A leucine in a surface loop is the most distinctive residue of this site on the phage head-tail adaptor, offering a nonpolar knob beside strands rich in polar and charged side chains. The binder is a 126-residue nanobody. Both chains are numbered sequentially, without an antibody numbering scheme.

Target sequence: MRLKRNRLKTYSHRSAISKKDNEGNSYIEYGLPSSFEAEVWPAGGKLQAEMYGQRVNHIQNCRINAGYEVMADEKGRVSYRIGYTTIQEGDGICVYVPGEQEPDYRIVAIRPYRYLTLEVERI

Starting nanobody: QVQLQESGGGLVQAGGSLRLSCAASGNTSNINAIGWYRQAPGKERELVASIDGGDYTNYADSVKGRFTISRDNAKNTVYLQMNSLKPEDTAVYYCAAHYNDYDSGSGSLLGREIYWGQGTQVTVSS

Predicted structure:
């Protein structure tokens, strides 16, 4: 099914950057926003309900209206490049907040279909 | 490594204009996006405007329509044109760059960093 233009909205991606506090604990700081067009809809159906259990109620699917490249390092760790940005699991997505604010969703899975499809969980 | 140098701050009367500049040097080809944050006394640092490699811009609601971010790739410089300034815009303005460290051979993402400038004061008197 093709993505319909009237269902596409602009969202922001925020790169997760790992930092350490004064006690040596890791925390995430989010980078500058980059914009993309996508369709967002609630997770559902038997497969996602089995996968996430009750958490499925906090999951959104996000299908990005752009081509992408898959990048793998020697250890098989994967990242996805879209234009000038690179997306990884753990990154933030601003779904219901503006891009300059802290993300309200976190990427918990990436499905490299014809269109890159993110599964994002409410923080 | 990337270094950022802000300039263009100062004292201006309400309704006036300033243009901030952020000149990037060092390994600038891996900069993913550049933006401006500001921090007023007693407040947390907030994102004001940003521009990414595809020239997509984002603005805080409080500055939309008054501030414009732009880029001059030949000079590796990002500008923030600030018009119709208000006393509420008084803050230290910081340039920030999001840097992606790509492996030259595989293109894989090795790491991510945020680089910060030293800040430039903007004071808007009533």
């Amino acid at each position: 099914m093709r993505l319909k233009r009237n269902r596409l909205k602009t969202y922001s991606h925020r790169s997760a950057i790992s930092k350490k506090d004064n006690e040596g604990n890791s925390y995430i700081e989010y980078g500058l926003p980059s914009s993309f067009e996508a369709e967002v809809w609630p997770a559902g159906g038997k497969l996602q309900a089995e996968m996430y259990g009750q958490r499925v109620n906090h999951i959104q699917n996000c299908r990005i209206n752009a081509g992408y490249e898959v990048m793998a390092d020697e250890k098989g760790r994967v990242s996805y490049r879209i234009g000038y940005t690179t997306i990884q699991e753990g990154d933030g997505i601003c779904v219901y907040v503006p891009g300059e604010q802290e993300p309200d969703y976190r990427i918990v899975a990436i499905r490299p279909y014809r269109y890159l499809t993110l599964e994002v969980e409410r923080i | 490594q990337v270094q950022l140098q802000e300039s263009g701050g100062g004292l201006v009367q309400a309704g006036g204009s300033l243009r901030l500049s952020c000149a990037a040097s060092g390994n600038t080809s891996n900069i993913n996006a550049i933006g401006w944050y500001r921090q007023a006394p007693g407040k947390e640092r907030e994102l004001v405007a940003s521009i990414d490699g595809g020239d997509y811009t984002n603005y805080a609601d409080s500055v939309k329509g008054r501030f414009t971010i732009s880029r001059d790739n030949a000079k590796n410089t990002v500008y923030l044109q600030m018009n119709s300034l208000k006393p509420e815009d008084t803050a230290v303005y910081y340039c920030a760059a999001h840097y992606n460290d790509y492996d030259s051979g595989s293109g894989s993402l090795l790491g991510r960093e945020i680089y910060w400038g030293q800040g430039t004061q903007v004071t808007v008197s009533s």

All structures and outcomes here are computed, and none has been checked by experiment.

In the starting model, binder A33, Y37, L47 and H98 surround that leucine, target L32. CDR2 rests against target P33 and S35, while CDR3 reaches from target I17 to D73 and forms a salt bridge between its R112 and target D91. Each candidate is built on the baseline, the best design so far, and compared with it. Mutations always refer to the binder.

## Candidate 1: positions 58 and 109

N to M at position 58 with L to R at position 109 has a predicted effect that is unfavorable for binding. In CDR2, M58 keeps the contact with target P33 and adds G99. In CDR3, R109 trades leucine's packing against target T86 and Q88 for a salt bridge to D73 and a hydrogen bond to Q88, but also approaches the like-charged R77. That repulsion, and the loss of hydrogen bonds from binder Y102 and S108, may outweigh the gains.

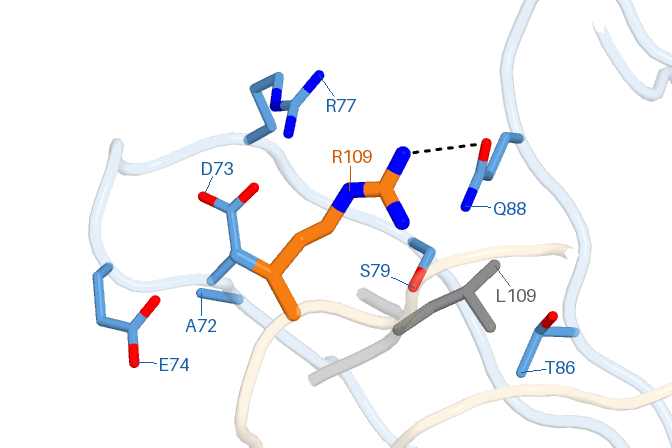
L to R at position 109 is shown near target D73, R77, T86 and Q88, with the old side chain gray, the new one orange and target residues blue. Each close-up shows one of several predicted models, with close polar atoms joined by dashes; only those that persist from model to model count as bonds in the text.

## Candidate 2: positions 33 and 100

The binder bearing A to Y at position 33 and N to Q at position 100 is predicted to engage the target less tightly than the baseline does. In CDR1, Y33 extends beyond target L32 to P33 and S34 and hydrogen-bonds to T85. In CDR3, Q100 bonds to target T86 and the Y84 backbone. Binder L109 loses target Q88, but the mostly richer contacts do not explain the decline.

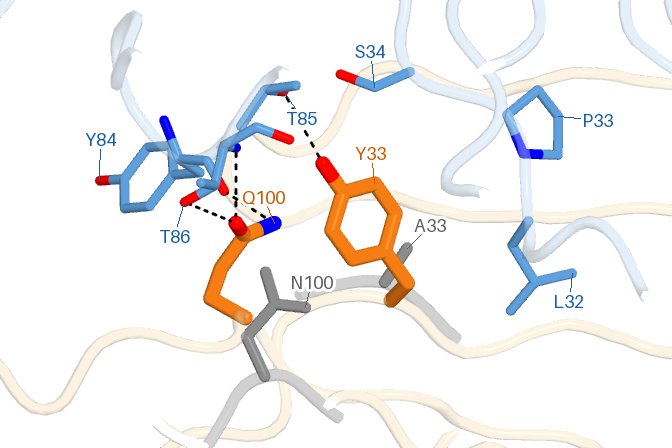
A to Y at position 33 and N to Q at position 100 are shown with target L32, S34, Y84, T85 and T86.

## Candidate 3: positions 34 and 108

For I to V at position 34 with S to T at position 108, the models point to a large gain in affinity. CDR1 residue 34 only grazes target L32 in either form. In CDR3, T108 gives up serine's hydrogen bond to the target A72 backbone and lies against D73 and E74. Binder N32 gains a bond to the target Y84 backbone and Y102 reaches M71, although L109 loses its packing. The branched threonine may steady the loop, but neither mutation is isolated. Both enter the baseline.

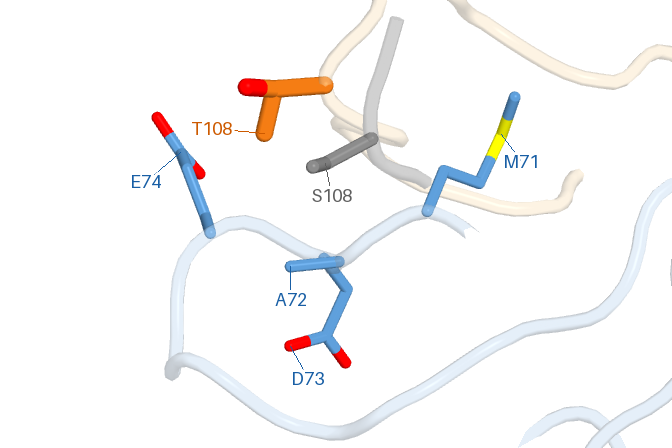
S to T at position 108 is shown beside target M71, A72, D73 and E74.

## Candidate 4: positions 33 and 98

The predicted affinity conferred by A to P at position 33 and H to L at position 98 exceeds that of the baseline. Binder P33 retains target L32 and adds S34. In CDR3, L98 contacts target I17 where histidine touched L32, and binder A96 now meets L32. A compact proline and a leucine-isoleucine pairing plausibly suit this nonpolar patch, offsetting a lost salt bridge between binder R45 and target E29. Both mutations are carried forward.

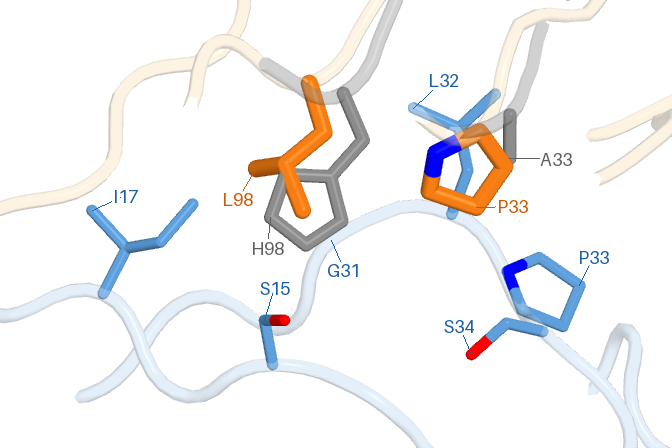
A to P at position 33 and H to L at position 98 are shown with target I17, L32 and S34.

## Candidate 5: positions 106 and 107

When S to V at position 106 and G to T at position 107 are evaluated for binding, the computed call is unfavorable. Within CDR3, S106 lay against target D73 and the G107 backbone hydrogen-bonded to target R81. V106 makes no stable contact, and T107 merely brushes target M71 and D73. Adjacent branched residues may restrict a turn that relies on glycine's flexibility.

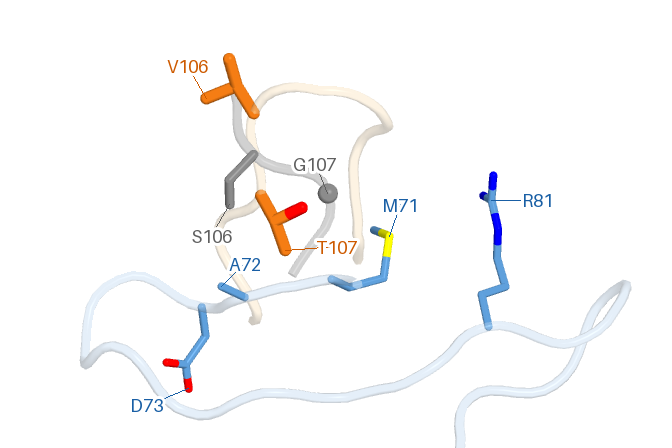
S to V at position 106 and G to T at position 107 are shown near target M71, D73 and R81.

## Candidate 6: positions 54 and 56

G to S at position 54 with Y to S at position 56 is predicted to be neutral for binding. CDR2 residue 54 stays at the fringe of target Y84, while S56 loses most of tyrosine's contact with target S35. The aromatic ring appears dispensable, though a new contact between binder S50 and target L32 may compensate.

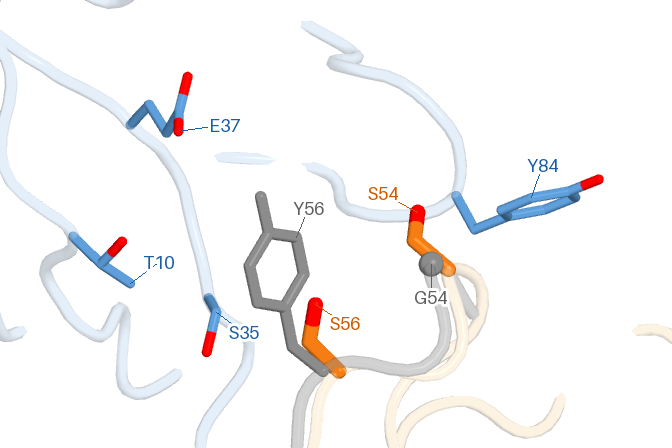
G to S at position 54 and Y to S at position 56 are shown near target S35 and Y84.

## Candidate 7: positions 33 and 107

The binder bearing P to Y at position 33 and G to D at position 107 is predicted to engage the target far less tightly than the baseline does. No reliable complex emerges, so new contacts cannot be assigned. The mutations remove the proline beside target L32 and S34 and the glycine bonded to target R81. Either larger residue could disturb the fit, and both were also replaced in earlier candidates that declined.

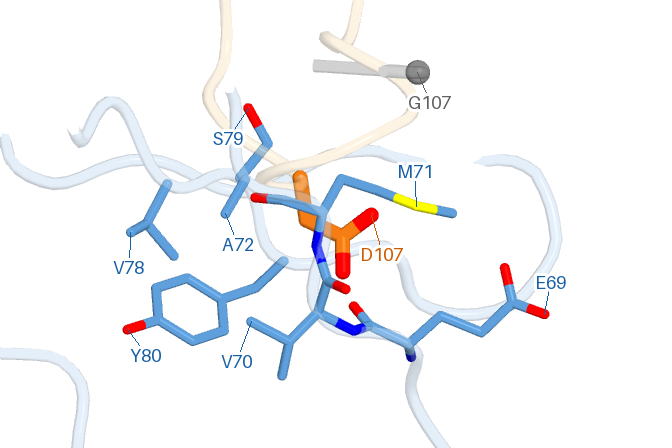
G to D at position 107, laid onto the earlier design's pose, is shown near target M71, A72, S79 and Y80.

## Candidate 8: positions 110 and 112

For L to T at position 110 with R to K at position 112, the models suggest no real difference in affinity. In CDR3, T110 makes fuller contact with target R77. K112 loses arginine's hydrogen bond to target S15 but keeps the D91 salt bridge and the bonds to Q88 and the A16 backbone. A long, positively charged side chain of either kind seems to serve, and the baseline stays unchanged.

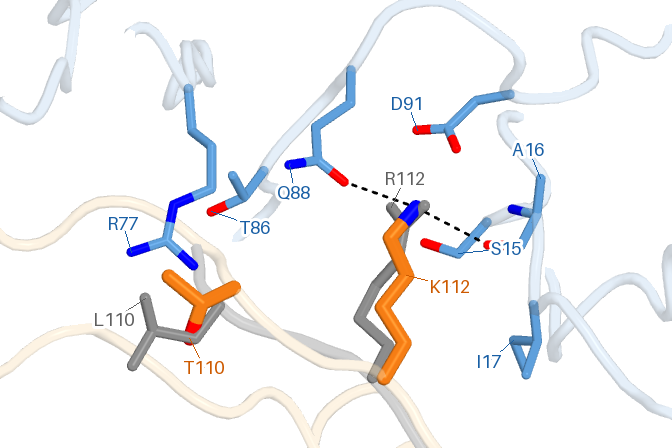
L to T at position 110 and R to K at position 112 are shown with target S15, A16, R77, Q88 and D91.

## Candidate 9: positions 35 and 114

The predicted affinity conferred by G to D at position 35 and I to T at position 114 trails that of the baseline by a wide margin. The variant cannot be placed with confidence. In the baseline, G35 of CDR1 lies at the edge of target L32, and I114 of CDR3 covers target I17, E29 and G31. A charge beside the leucine, or a polar group against I17, could be costly.

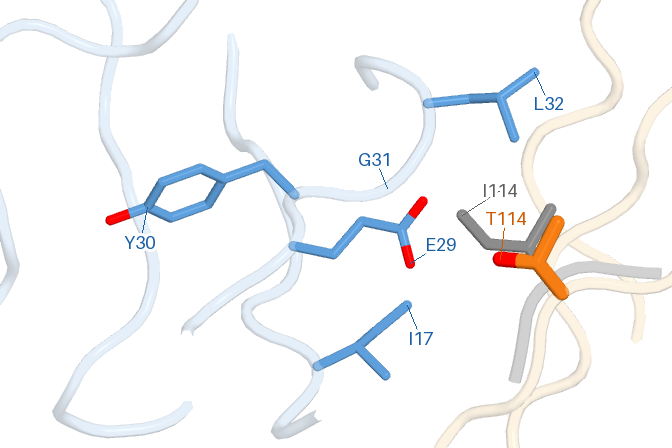
I to T at position 114, laid onto the earlier design's pose, is shown near target I17, E29 and G31.

## Candidate 10: positions 59 and 114

Evaluation of Y to R at position 59 with I to V at position 114 returns a neutral prediction for binding. CDR2 residue 59 remains marginal to target E100, with no salt bridge forming. V114 gives up target E29 and G31 but retains I17, suggesting that this nonpolar contact is the more useful part of isoleucine's role.

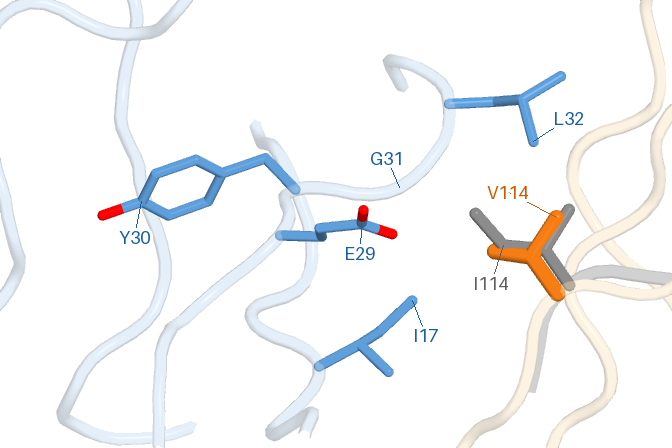
I to V at position 114 is shown with target I17, E29 and G31.

## Candidate 11: positions 33 and 108

P to A at position 33 with T to S at position 108 has a predicted effect that is unfavorable for binding. Both restore starting residues. A33 keeps target L32 but loses S34, whereas S108 touches target M71, A72 and D73 as threonine did. Binder A96 also loses target L32, and R112 its bond to Q88. At least one of proline and threonine appears to contribute, perhaps by holding its loop in shape.

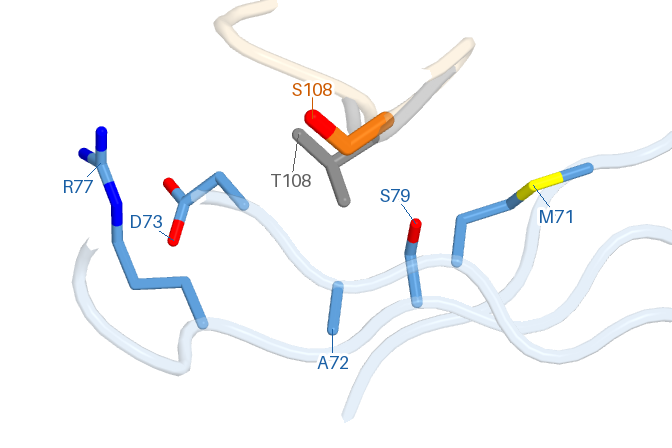
T to S at position 108 is shown with target M71, A72 and D73.

## Candidate 12: positions 98 and 109

The binder bearing L to R at position 98 and L to D at position 109 is predicted to engage the target much less tightly than the baseline does. R98 exchanges packing against target I17 for a hydrogen bond to S15. In the baseline, L109 is back against target T86 and Q88, with a backbone bond to S79. D109 loses all of this and sits near the acidic target D73 and E74, so repulsion probably compounds the lost packing.

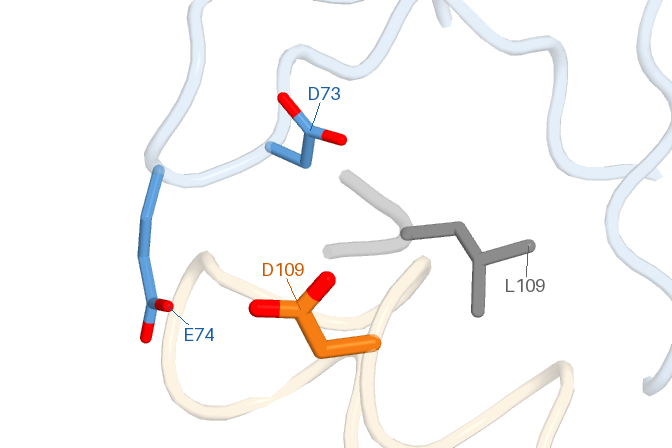
L to D at position 109 is shown near target D73 and E74, with the old binder laid onto the new pose.

## Candidate 13: positions 109 and 114

For L to Q at position 109 with I to V at position 114, the models indicate a likely loss in affinity. Q109 leaves target S79, T86 and Q88, making a backbone hydrogen bond with A72 instead. V114 again keeps only target I17. Because that valine was tolerated in candidate 10, the glutamine is the likelier cause, consistent with the declines accompanying arginine and aspartate here.

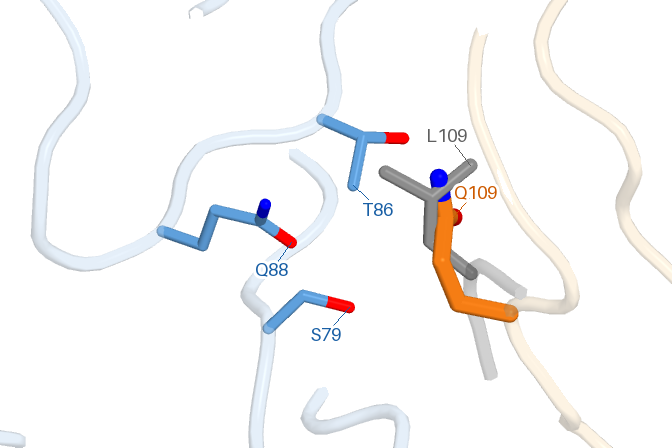
L to Q at position 109 is shown with target S79, T86 and Q88.

## Candidate 14: positions 35 and 112

The predicted affinity conferred by G to Y at position 35 and R to Q at position 112 falls far below that of the baseline. No dependable binding geometry is obtained. Glutamine cannot reproduce the salt bridge to target D91 that arginine and lysine share, and tyrosine may crowd the space beside target L32. Either could be responsible.

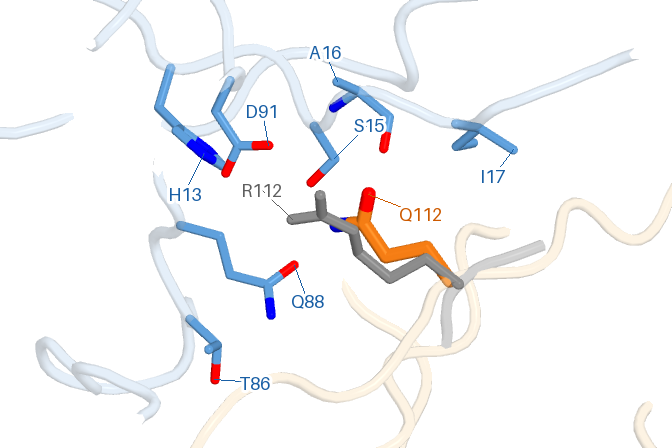
R to Q at position 112, laid onto the earlier design's pose, is shown near target S15, A16, Q88 and D91.

## Candidate 15: positions 33 and 98

P to E at position 33 with L to N at position 98 receives a neutral call for predicted binding. E33 keeps target S34 but leaves L32. N98 takes up contact with target G31 and L32, hydrogen-bonding to the L32 backbone, and binder R45 regains its salt bridge to target E29. These polar interactions may repay the lost packing, so proline and leucine are not the only workable pair. The baseline is retained.

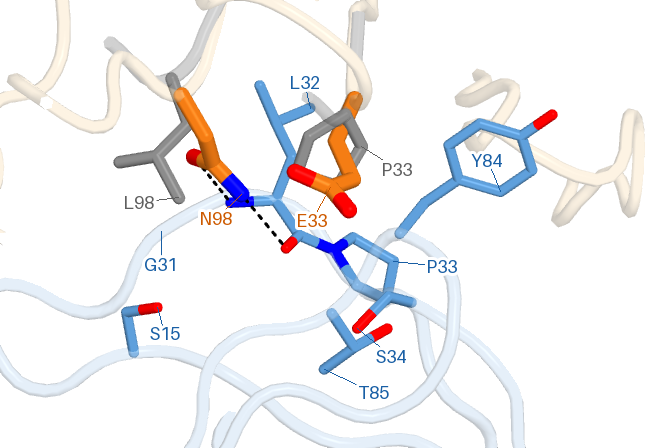
P to E at position 33 and L to N at position 98 are shown with target G31, L32 and S34.

## Candidate 16: positions 52 and 58

D to Y at position 52 with N to I at position 58 is predicted to be unfavorable for binding. In CDR2, Y52 keeps target S34 and adds hydrogen bonds to T85 and the Y84 backbone, but loses aspartate's bond to the S35 backbone. I58 extends from target P33 to G99 and E100. The lost bond, or a nonpolar group beside E100, may matter, but the contacts give no clear explanation.

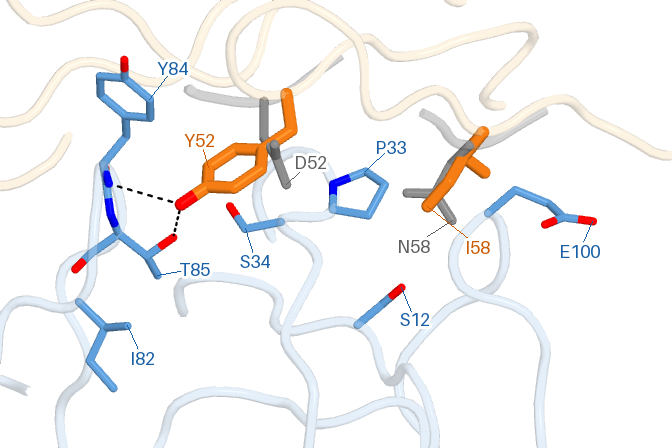
D to Y at position 52 and N to I at position 58 are shown with target P33, S34, Y84, T85 and E100.

## Candidate 17: positions 33 and 52

The binder bearing P to M at position 33 and D to L at position 52 is predicted to engage the target far less tightly than the baseline does. Its placement is too uncertain for contacts to be read. Both original residues adjoin target S34, where bulkier nonpolar replacements may fit poorly, and leucine's side chain cannot hydrogen-bond to the target S35 backbone.

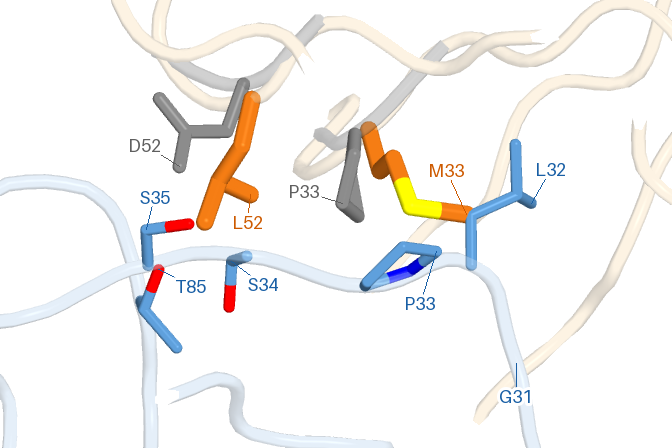
P to M at position 33 and D to L at position 52, laid onto the earlier design's pose, are shown near target L32, S34 and S35.

## Final design and site preferences

The best design is candidate 4, carrying P33, V34, L98 and T108. Its modelled interface is confident, and its predicted binding is far better than that of the starting nanobody.

Final sequence: QVQLQESGGGLVQAGGSLRLSCAASGNTSNINPVGWYRQAPGKERELVASIDGGDYTNYADSVKGRFTISRDNAKNTVYLQMNSLKPEDTAVYYCAALYNDYDSGSGTLLGREIYWGQGTQVTVSS

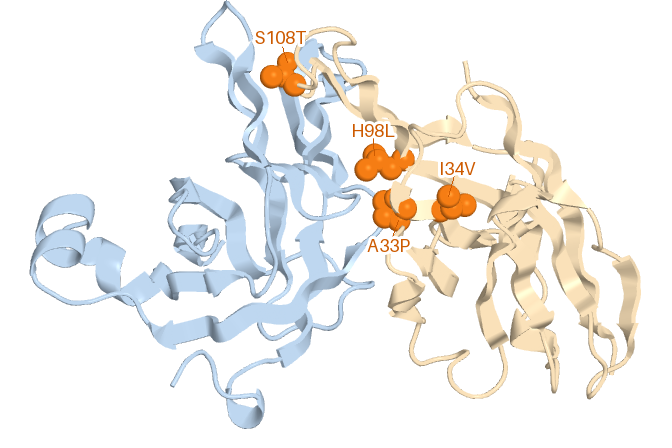
The final complex is shown with the target pale blue, the binder pale orange and the side chains that differ from the start as orange spheres.

Because mutations came in pairs, preferences at single positions are inferences. Around target L32 to S35, the predictions favor a compact surface formed by binder P33, G35, Y37 and A96, with D52 bonding to the target backbone. Target I17 is well matched by binder L98 and an isoleucine or valine at 114, although the E33 and N98 pair performs comparably.

Along CDR3, the predictions favor arginine or lysine at 112 for target D91, leucine at 109 for target T86 and Q88, and threonine at 108 beside target M71 to D73. They also favor keeping S106 and G107, the latter bonding to target R81. Binder positions 54, 56, 59 and 110 appear more permissive.

The models argue against polar or charged residues at binder position 109, loss of charge at 112, replacement of glycine at 35 or 107, tyrosine or methionine at 33, and larger hydrophobic residues at 52 or 58. Extra contacts alone do not ensure better predicted binding, and the favored design combines close packing with backbone hydrogen bonds and the salt bridge to target D91.